# Nanobody swaps against adenosylmethionine decarboxylase

A lone histidine, set on a helix among charged and aliphatic side chains, marked this site on adenosylmethionine decarboxylase from Rhodobacterales. All structures and changes in binding described here came from computation, not measurement.

Target sequence: MHYTPGTHILLDLHDAHHLNEVETIRKVMLDAAHEVGAHVVDQKFHVFGGGAGVTGVVLLRESHISIHTWPESCFAAVDIFLCGGLSADPAIDLMRRVLRAGRVEVTKVTRGQNRDTPAG

Starting nanobody: QVKLQESGGGLVQPGGSLRLSCASSVPLSLFTSMGWYRQAPGKQRELVAGINFVSITKYADSVKGRFTISRDDAKNTVFLQMNSLTTEDTAVYYCNARMWEGVRLNGYWGQGTQVTVSS

The two are predicted to dock like this:
């Protein structure tokens, strides 16, 4: 398997706004993909109704970005999977600004890397 | 339909100033990005200044410190303030804006406005 390790960025957006506005969420997700230099191939967004939030995905040529929102908790979970050396920083800044998040927690995970298993 | 209308070009002496305007037929918040490009005779069109929908700006190195891009959302207008002009700034200046239509990011262009810097 010829696989280059990728970076999976997990964003916890706290005290966030516009979390039931599907068109705002769609646009920021597409804009985020653009800002990191990714190429969008498809998208799907679902509105739960009753103010219960939005879940969605933007499919990229070699990766993806996804979101799930909880408007009642002012919380959104975003994941950004980027291959190669693309930086997620522009996407993180954009999501924070557009959704007006009060606090952002970022976790980075390397995917597909072989790891030595030391004797402890 | 998205339409962009440029104005403000003209003839100016070296060291002078001009302000270009680009009026949009739709709210600026619908665009992913807006900007000014220029094309001198025999050269490729190049980015001069850009501004995105959250007002983050970028500039070509050749104009940094002399040109300022700005937006007025209430007037649906993007501006380019050009100071300390030199003959190297002579070009047709085009307004550009990009907006998502489905998964395609479509670009829209104005007609261009001529800027000529000469004594």

Numbering ran sequentially along each chain, not by an antibody scheme. Initially, the binder's CDR1 met target Lys27, Asp31 and His34, and CDR2 lay against target Asp31, Leu94, Arg97 and Val98. CDR3 stretched from the histidine's helix to the strand carrying target Asp42 and Gln43.

## Threonine 32 to tyrosine, phenylalanine 53 to leucine

This mutant was predicted to impair binding relative to the start. In CDR1, Thr32 had hydrogen-bonded to target Asp31, while Phe53 in CDR2 had touched target Asp31, Leu94 and Val98. No reliable pose emerged to show which swap was responsible.

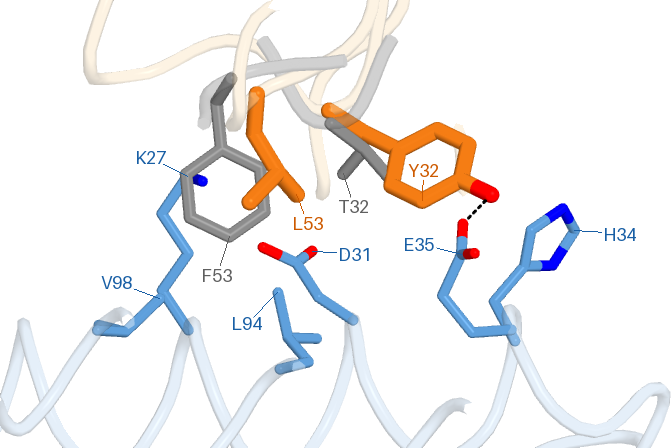
Threonine 32 to tyrosine and phenylalanine 53 to leucine near target Asp31, with old side chains gray, new ones orange and target residues blue. In every panel, a dashed line is a polar contact in that particular model; only those that persist from model to model count as bonds in the text.

## Arginine 98 to leucine, glycine 102 to serine

These CDR3 swaps were computed to be roughly neutral and were not kept. Binder Arg98 had only grazed target His34, and leucine found no lasting contact. Serine, like glycine, just brushed target Leu30 and Gln43.

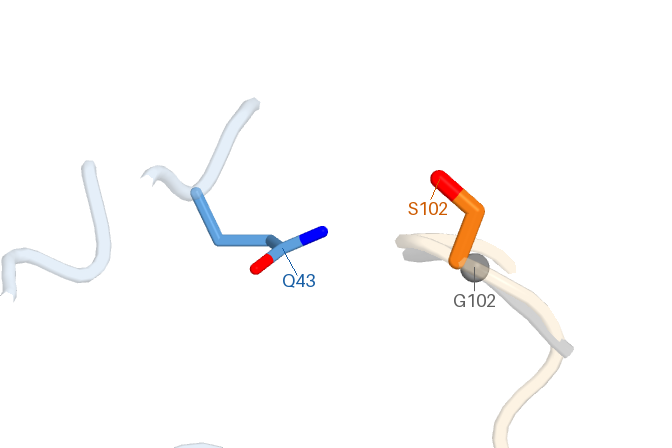
Glycine 102 to serine beside target Gln43.

## Serine 29 to tyrosine, leucine 30 to tyrosine

Two tyrosines in CDR1 were predicted to impair binding severely. Both original residues had skimmed target Lys27, and the mutant could not be placed with confidence. The rings may have been too bulky for this edge.

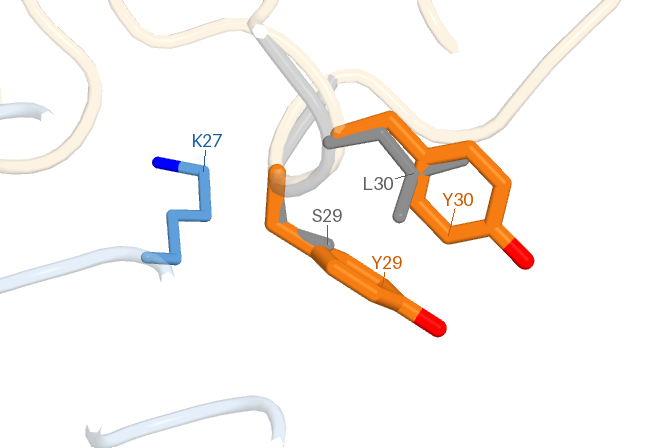
Serine 29 and leucine 30, each to tyrosine, overlaid on the earlier pose near target Lys27.

## Isoleucine 56 to leucine

Predicted binding was essentially unchanged, so the start remained the running best. The CDR2 isoleucine had rested against target Arg97, whereas leucine made no stable contact. Either that contact mattered little, or new packing between binder Val103 and target Val41 compensated.

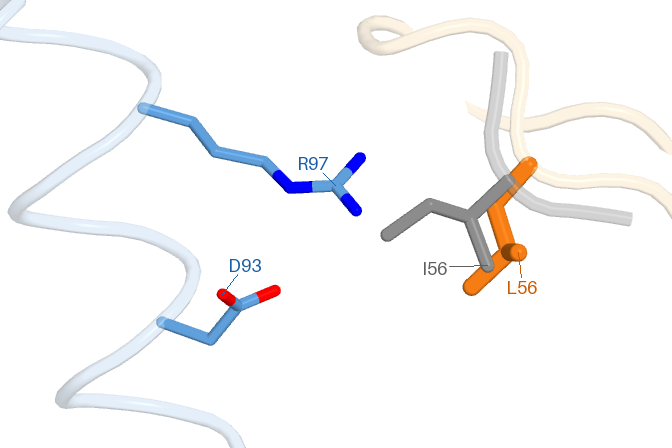
Isoleucine 56 to leucine near target Asp93 and Arg97.

## Phenylalanine 53 to leucine

Alone, this CDR2 swap was computed to be favorable, and it became the running best. Leucine kept target Asp31 and Leu94 but gave up Val98, while binder Asn52 gained a hydrogen bond to target Glu35. The smaller side chain may have let the loop settle into that bond.

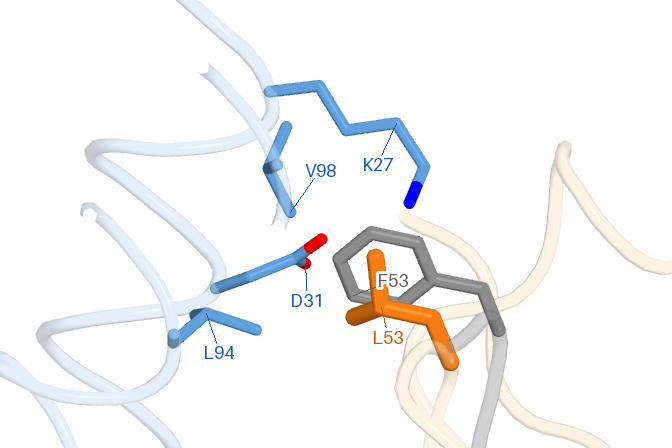
Phenylalanine 53 to leucine among target Asp31, Leu94 and Val98.

## Phenylalanine 31 to tryptophan, valine 103 to asparagine

The pair was predicted to improve binding and was carried forward. Tryptophan preserved CDR1's backbone hydrogen bond to target Lys27. In CDR3, where valine had offered only packing, asparagine hydrogen-bonded to target Asp42 and Gln43, and the backbone of binder Gly102 also bonded to Gln43. An amide plausibly suited this polar strand, although neither swap was tested alone.

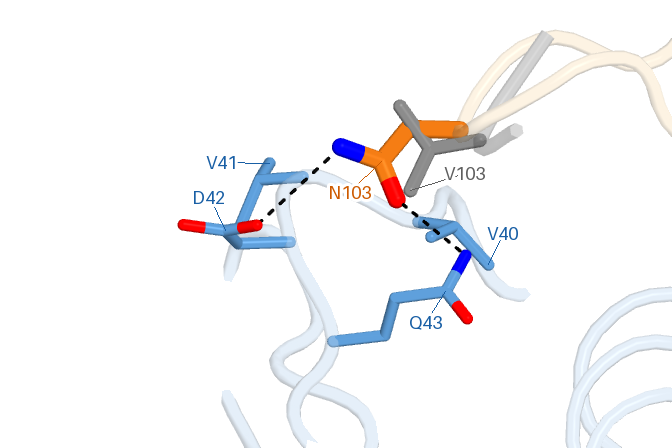
Valine 103 to asparagine along target Val40, Val41, Asp42 and Gln43.

## Serine 33 to arginine, leucine 53 to phenylalanine, glycine 107 to tyrosine

Together, these swaps were computed to be favorable, giving a new running best. The restored Phe53 left target Asp31 and Leu94 for Thr24, Lys27, Val28 and Val98, a largely nonpolar patch suited to a ring. In CDR3, Tyr107 hydrogen-bonded to target His34, where glycine had made no lasting contact.

Position 33 in CDR1 had no stable partner before or after, and binder Trp31 lost its backbone bond to target Lys27. No single swap could be credited.

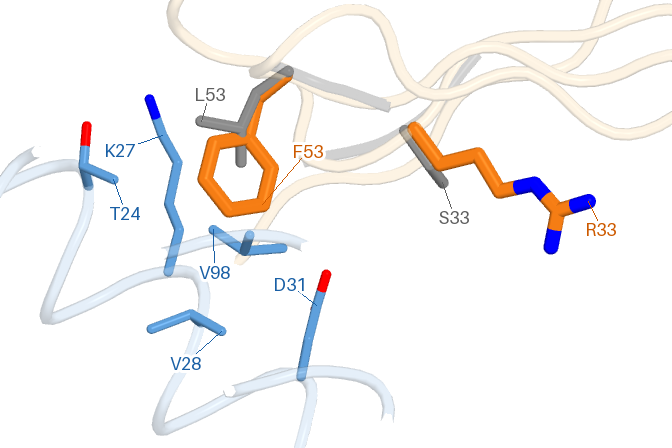
Leucine 53 to phenylalanine and serine 33 to arginine, with target Thr24, Val28 and Val98 and the old binder overlaid on the new pose.

## Phenylalanine 53 to leucine, valine 54 to leucine, tyrosine 107 to arginine

This combination was predicted to impair binding greatly. The pose moved: binder Leu53 returned to target Asp31 and Leu94, and its CDR2 neighbor at 54 traded target Val98 for Leu94 and Arg97. Binder Arg107 lost the bond to target His34. Leucine's earlier benefit may have depended on its surroundings, or been outweighed here.

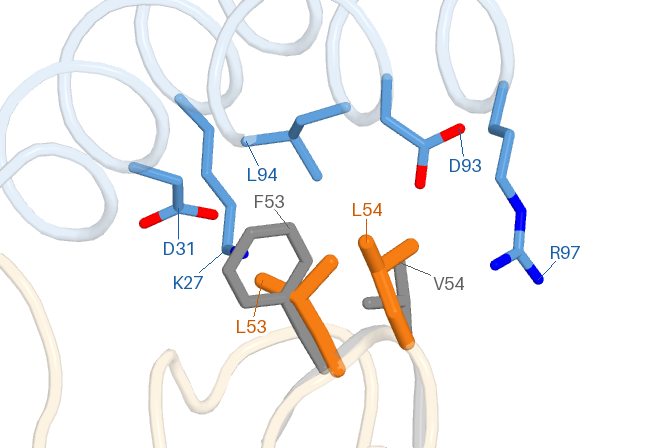
Phenylalanine 53 and valine 54, each to leucine, near target Asp31, Leu94 and Arg97, with the old binder overlaid on the new pose.

## Phenylalanine 53 to arginine

Arginine here was computed to be strongly unfavorable. It formed a salt bridge with target Asp31, but lost the ring's contacts with target Thr24 and Val28 and brought positive charge close to target Lys27. Repulsion and lost packing probably outweighed the bridge.

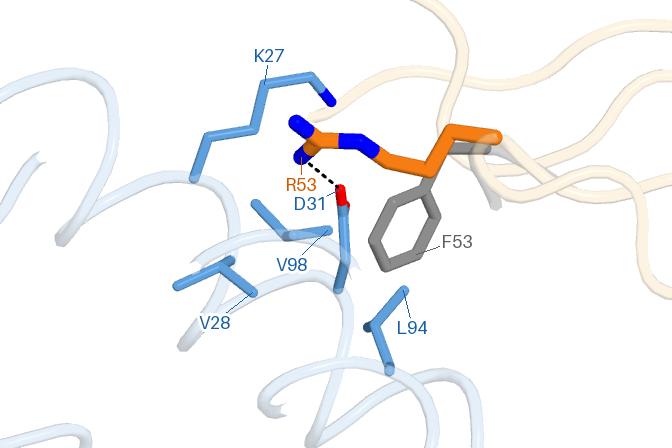
Phenylalanine 53 to arginine near target Lys27 and Asp31, with the old binder overlaid on the new pose.

## Threonine 32 to isoleucine, phenylalanine 53 to glycine, isoleucine 56 to phenylalanine

The triple mutant was predicted to impair binding sharply, and its pose was uncertain. Isoleucine lacked threonine's hydroxyl for bonding to target Asp31, glycine removed the ring from the nonpolar patch, and phenylalanine added bulk where binder Ile56 had met target Arg97 and Val98. Any of these could have contributed.

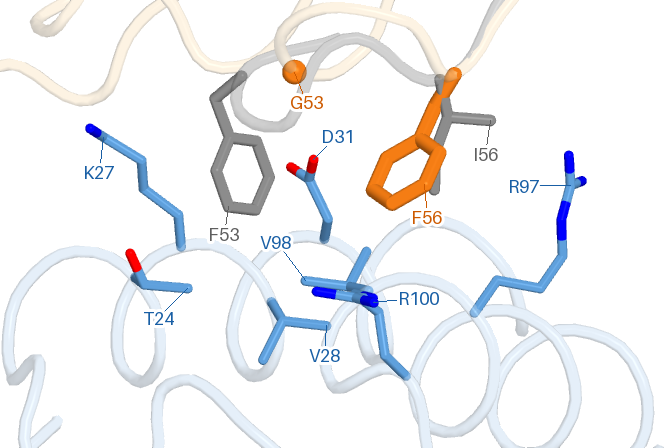
Isoleucine 56 to phenylalanine and phenylalanine 53 to glycine, overlaid on the earlier pose near target Val28, Arg97 and Val98.

## Phenylalanine 53 to aspartate

An acid at this CDR2 position was computed to be highly unfavorable. No dependable pose was found. A short, charged side chain was presumably a poor replacement for a ring against target Val28 and Val98, even with target Lys27 nearby.

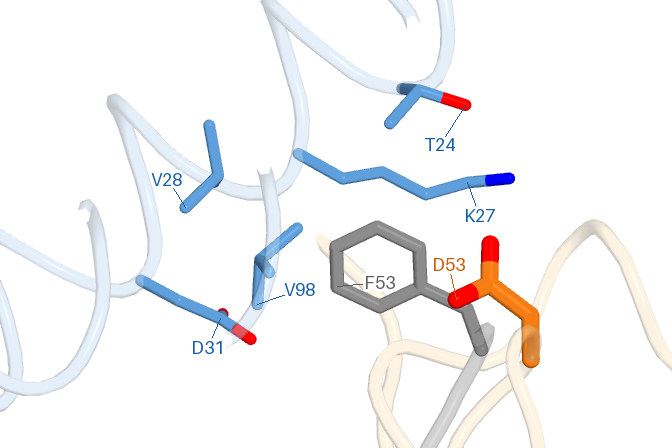
Phenylalanine 53 to aspartate, overlaid on the earlier pose near target Lys27, Val28 and Val98.

## Asparagine 103 to phenylalanine

This CDR3 swap was predicted to impair binding. In the running best, asparagine hydrogen-bonded to target Gln43 and the backbone of target Val41. Phenylalanine still lay against Val41 and Asp42 but made neither bond, suggesting that the strand favored polar partners over bulk.

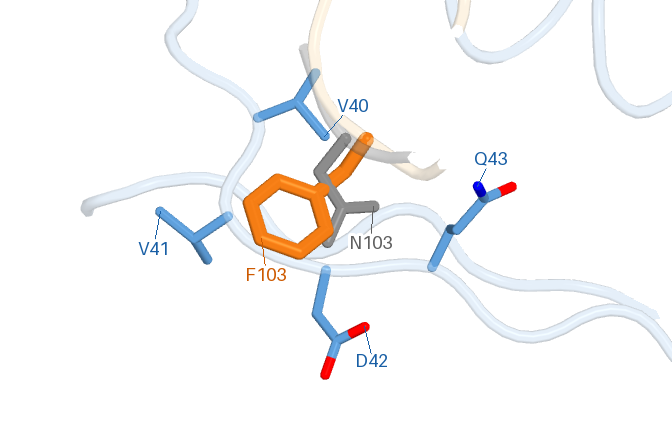
Asparagine 103 to phenylalanine beside target Val41, Asp42 and Gln43.

## Valine 54 to methionine, arginine 98 to glutamine, tryptophan 100 to asparagine

These swaps were computed to be very unfavorable and yielded no trustworthy pose. In the running best, Val54 touched target Val98, and Arg98 now formed salt bridges with target Asp31 and Glu35. Trp100, also in CDR3, covered target Leu30, His34 and Val40. Losing both the charge and the large ring was a likely cause, though the effects were not separated.

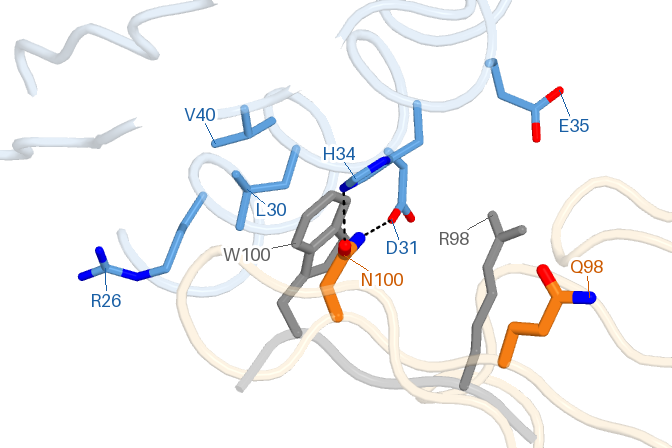
Tryptophan 100 to asparagine and arginine 98 to glutamine near target Asp31, His34 and Glu35.

## Tyrosine 107 to glutamate

Glutamate in this CDR3 position was predicted to impair binding substantially. The hydrogen bond to target His34 disappeared, and binder Phe53 slipped off target Thr24 and Val28. The tyrosine may therefore have steadied the interface beyond its own loop.

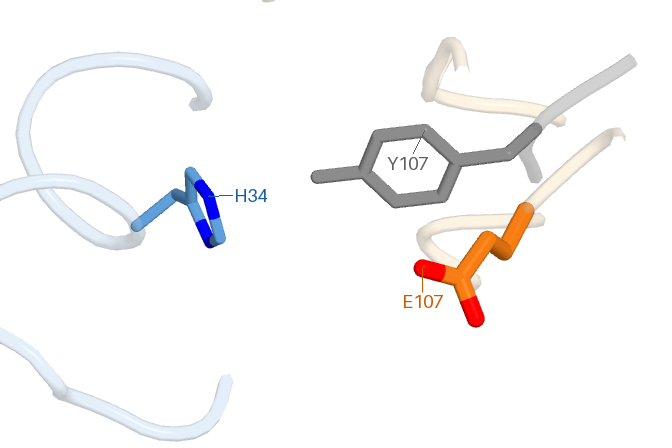
Tyrosine 107 to glutamate beside target His34.

## Tyrosine 107 to glutamine

The neutral amide was also computed to be strongly unfavorable. It likewise failed to hold target His34, and binder Phe53 lost target Thr24 and Lys27. Charge alone thus seemed unlikely to explain the glutamate result; tyrosine's reach and rigidity probably mattered.

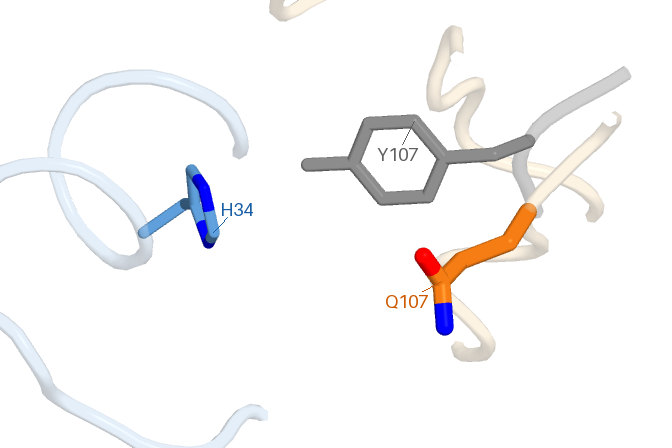
Tyrosine 107 to glutamine beside target His34.

## Tryptophan 100 to tyrosine

Exchanging these aromatics in CDR3 was predicted to impair binding severely. Tyrosine kept target Leu30 and Val40 and bonded to the Leu30 backbone, but lost tryptophan's packing against target His34 and its hydrogen bond to target Asp31. Binder Thr32 also let go of Asp31. The indole's breadth and donor position apparently fitted better.

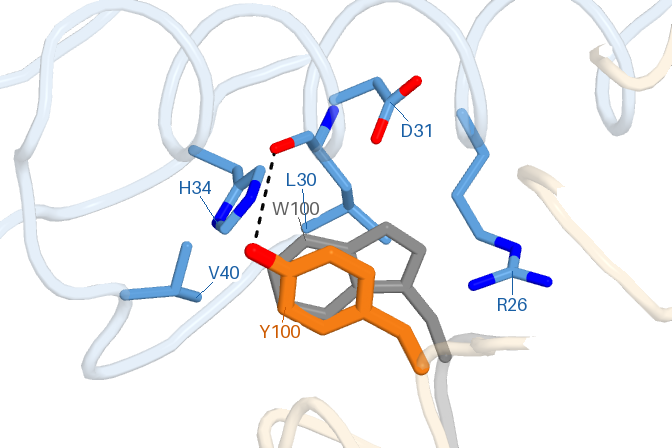
Tryptophan 100 to tyrosine among target Leu30, Asp31, His34 and Val40.

## Serine 29 to lysine, valine 54 to leucine, arginine 98 to proline

This mutant was computed to be highly unfavorable and could not be reliably positioned. Binder Ser29 had bonded through its backbone to target Lys27, which a lysine might repel, and leucine enlarged the side chain facing target Val98. Proline could not form arginine's salt bridges and might have distorted CDR3.

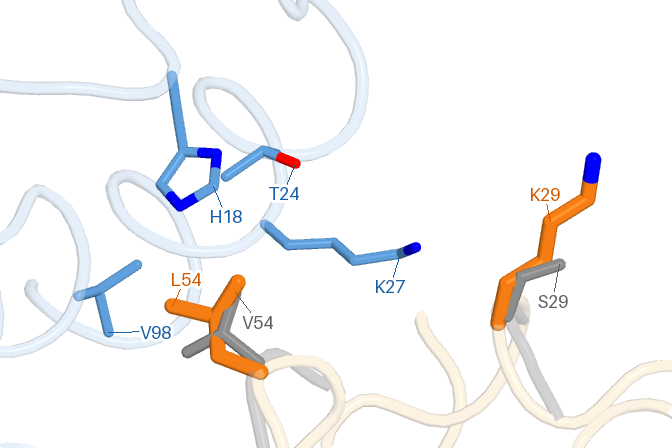
Valine 54 to leucine and serine 29 to lysine, overlaid on the earlier pose near target Lys27 and Val98.

## Tryptophan 100 to methionine

Methionine was predicted to impair binding greatly, leaving no credible pose. It offered neither a flat ring for target His34 nor a side-chain donor for target Asp31, so hydrophobicity alone appeared insufficient at this CDR3 position.

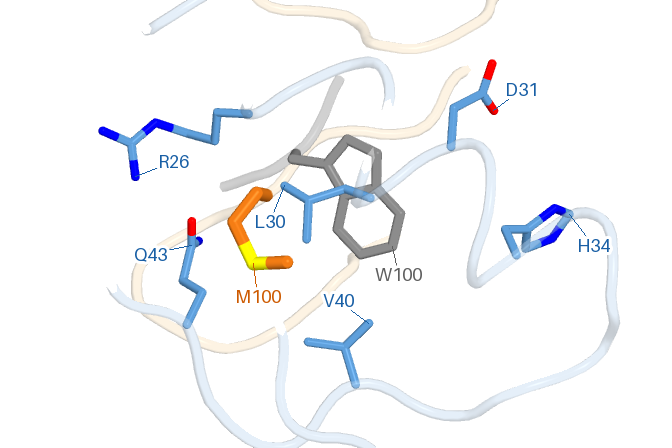
Tryptophan 100 to methionine near target Leu30, Asp31, His34 and Val40.

## The resulting design and the target's preferences

The best design overall carried phenylalanine 31 to tryptophan, serine 33 to arginine, valine 103 to asparagine and glycine 107 to tyrosine. Together, these were predicted to improve binding greatly over the start.

Final nanobody: QVKLQESGGGLVQPGGSLRLSCASSVPLSLWTRMGWYRQAPGKQRELVAGINFVSITKYADSVKGRFTISRDDAKNTVFLQMNSLTTEDTAVYYCNARMWEGNRLNYYWGQGTQVTVSS

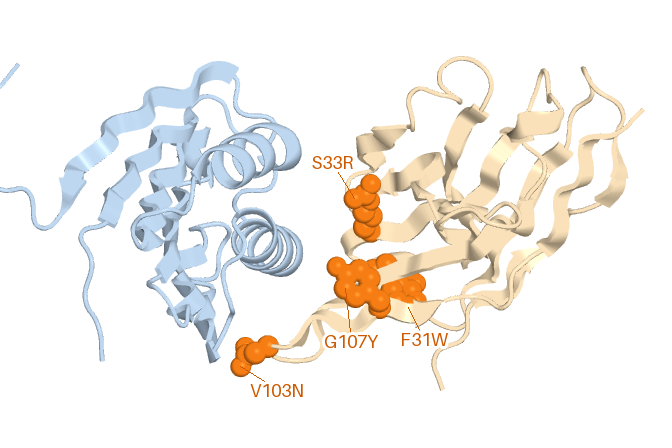
The final complex, with the target pale blue, the binder pale orange and side chains that differ from the start as orange spheres.

The predictions favored a binder that gripped the target helix around Asp31 and His34. Tryptophan at binder position 100 supplied a broad ring and a hydrogen bond, and tyrosine at 107 reached the histidine. Binder Thr32 bonded to target Asp31, and binder Arg98 paired with target Asp31 and Glu35, although neither was swapped alone.

At binder position 53, the predictions favored a hydrophobic side chain: leucine in the starting context, and phenylalanine in the final one, where it reached target Thr24 and Val28. At 103, they favored a small amide able to hydrogen-bond with the target strand. They disfavored charge at 53, phenylalanine at 103, glutamate or glutamine at 107, tyrosine or methionine at 100, and paired tyrosines at 29 and 30.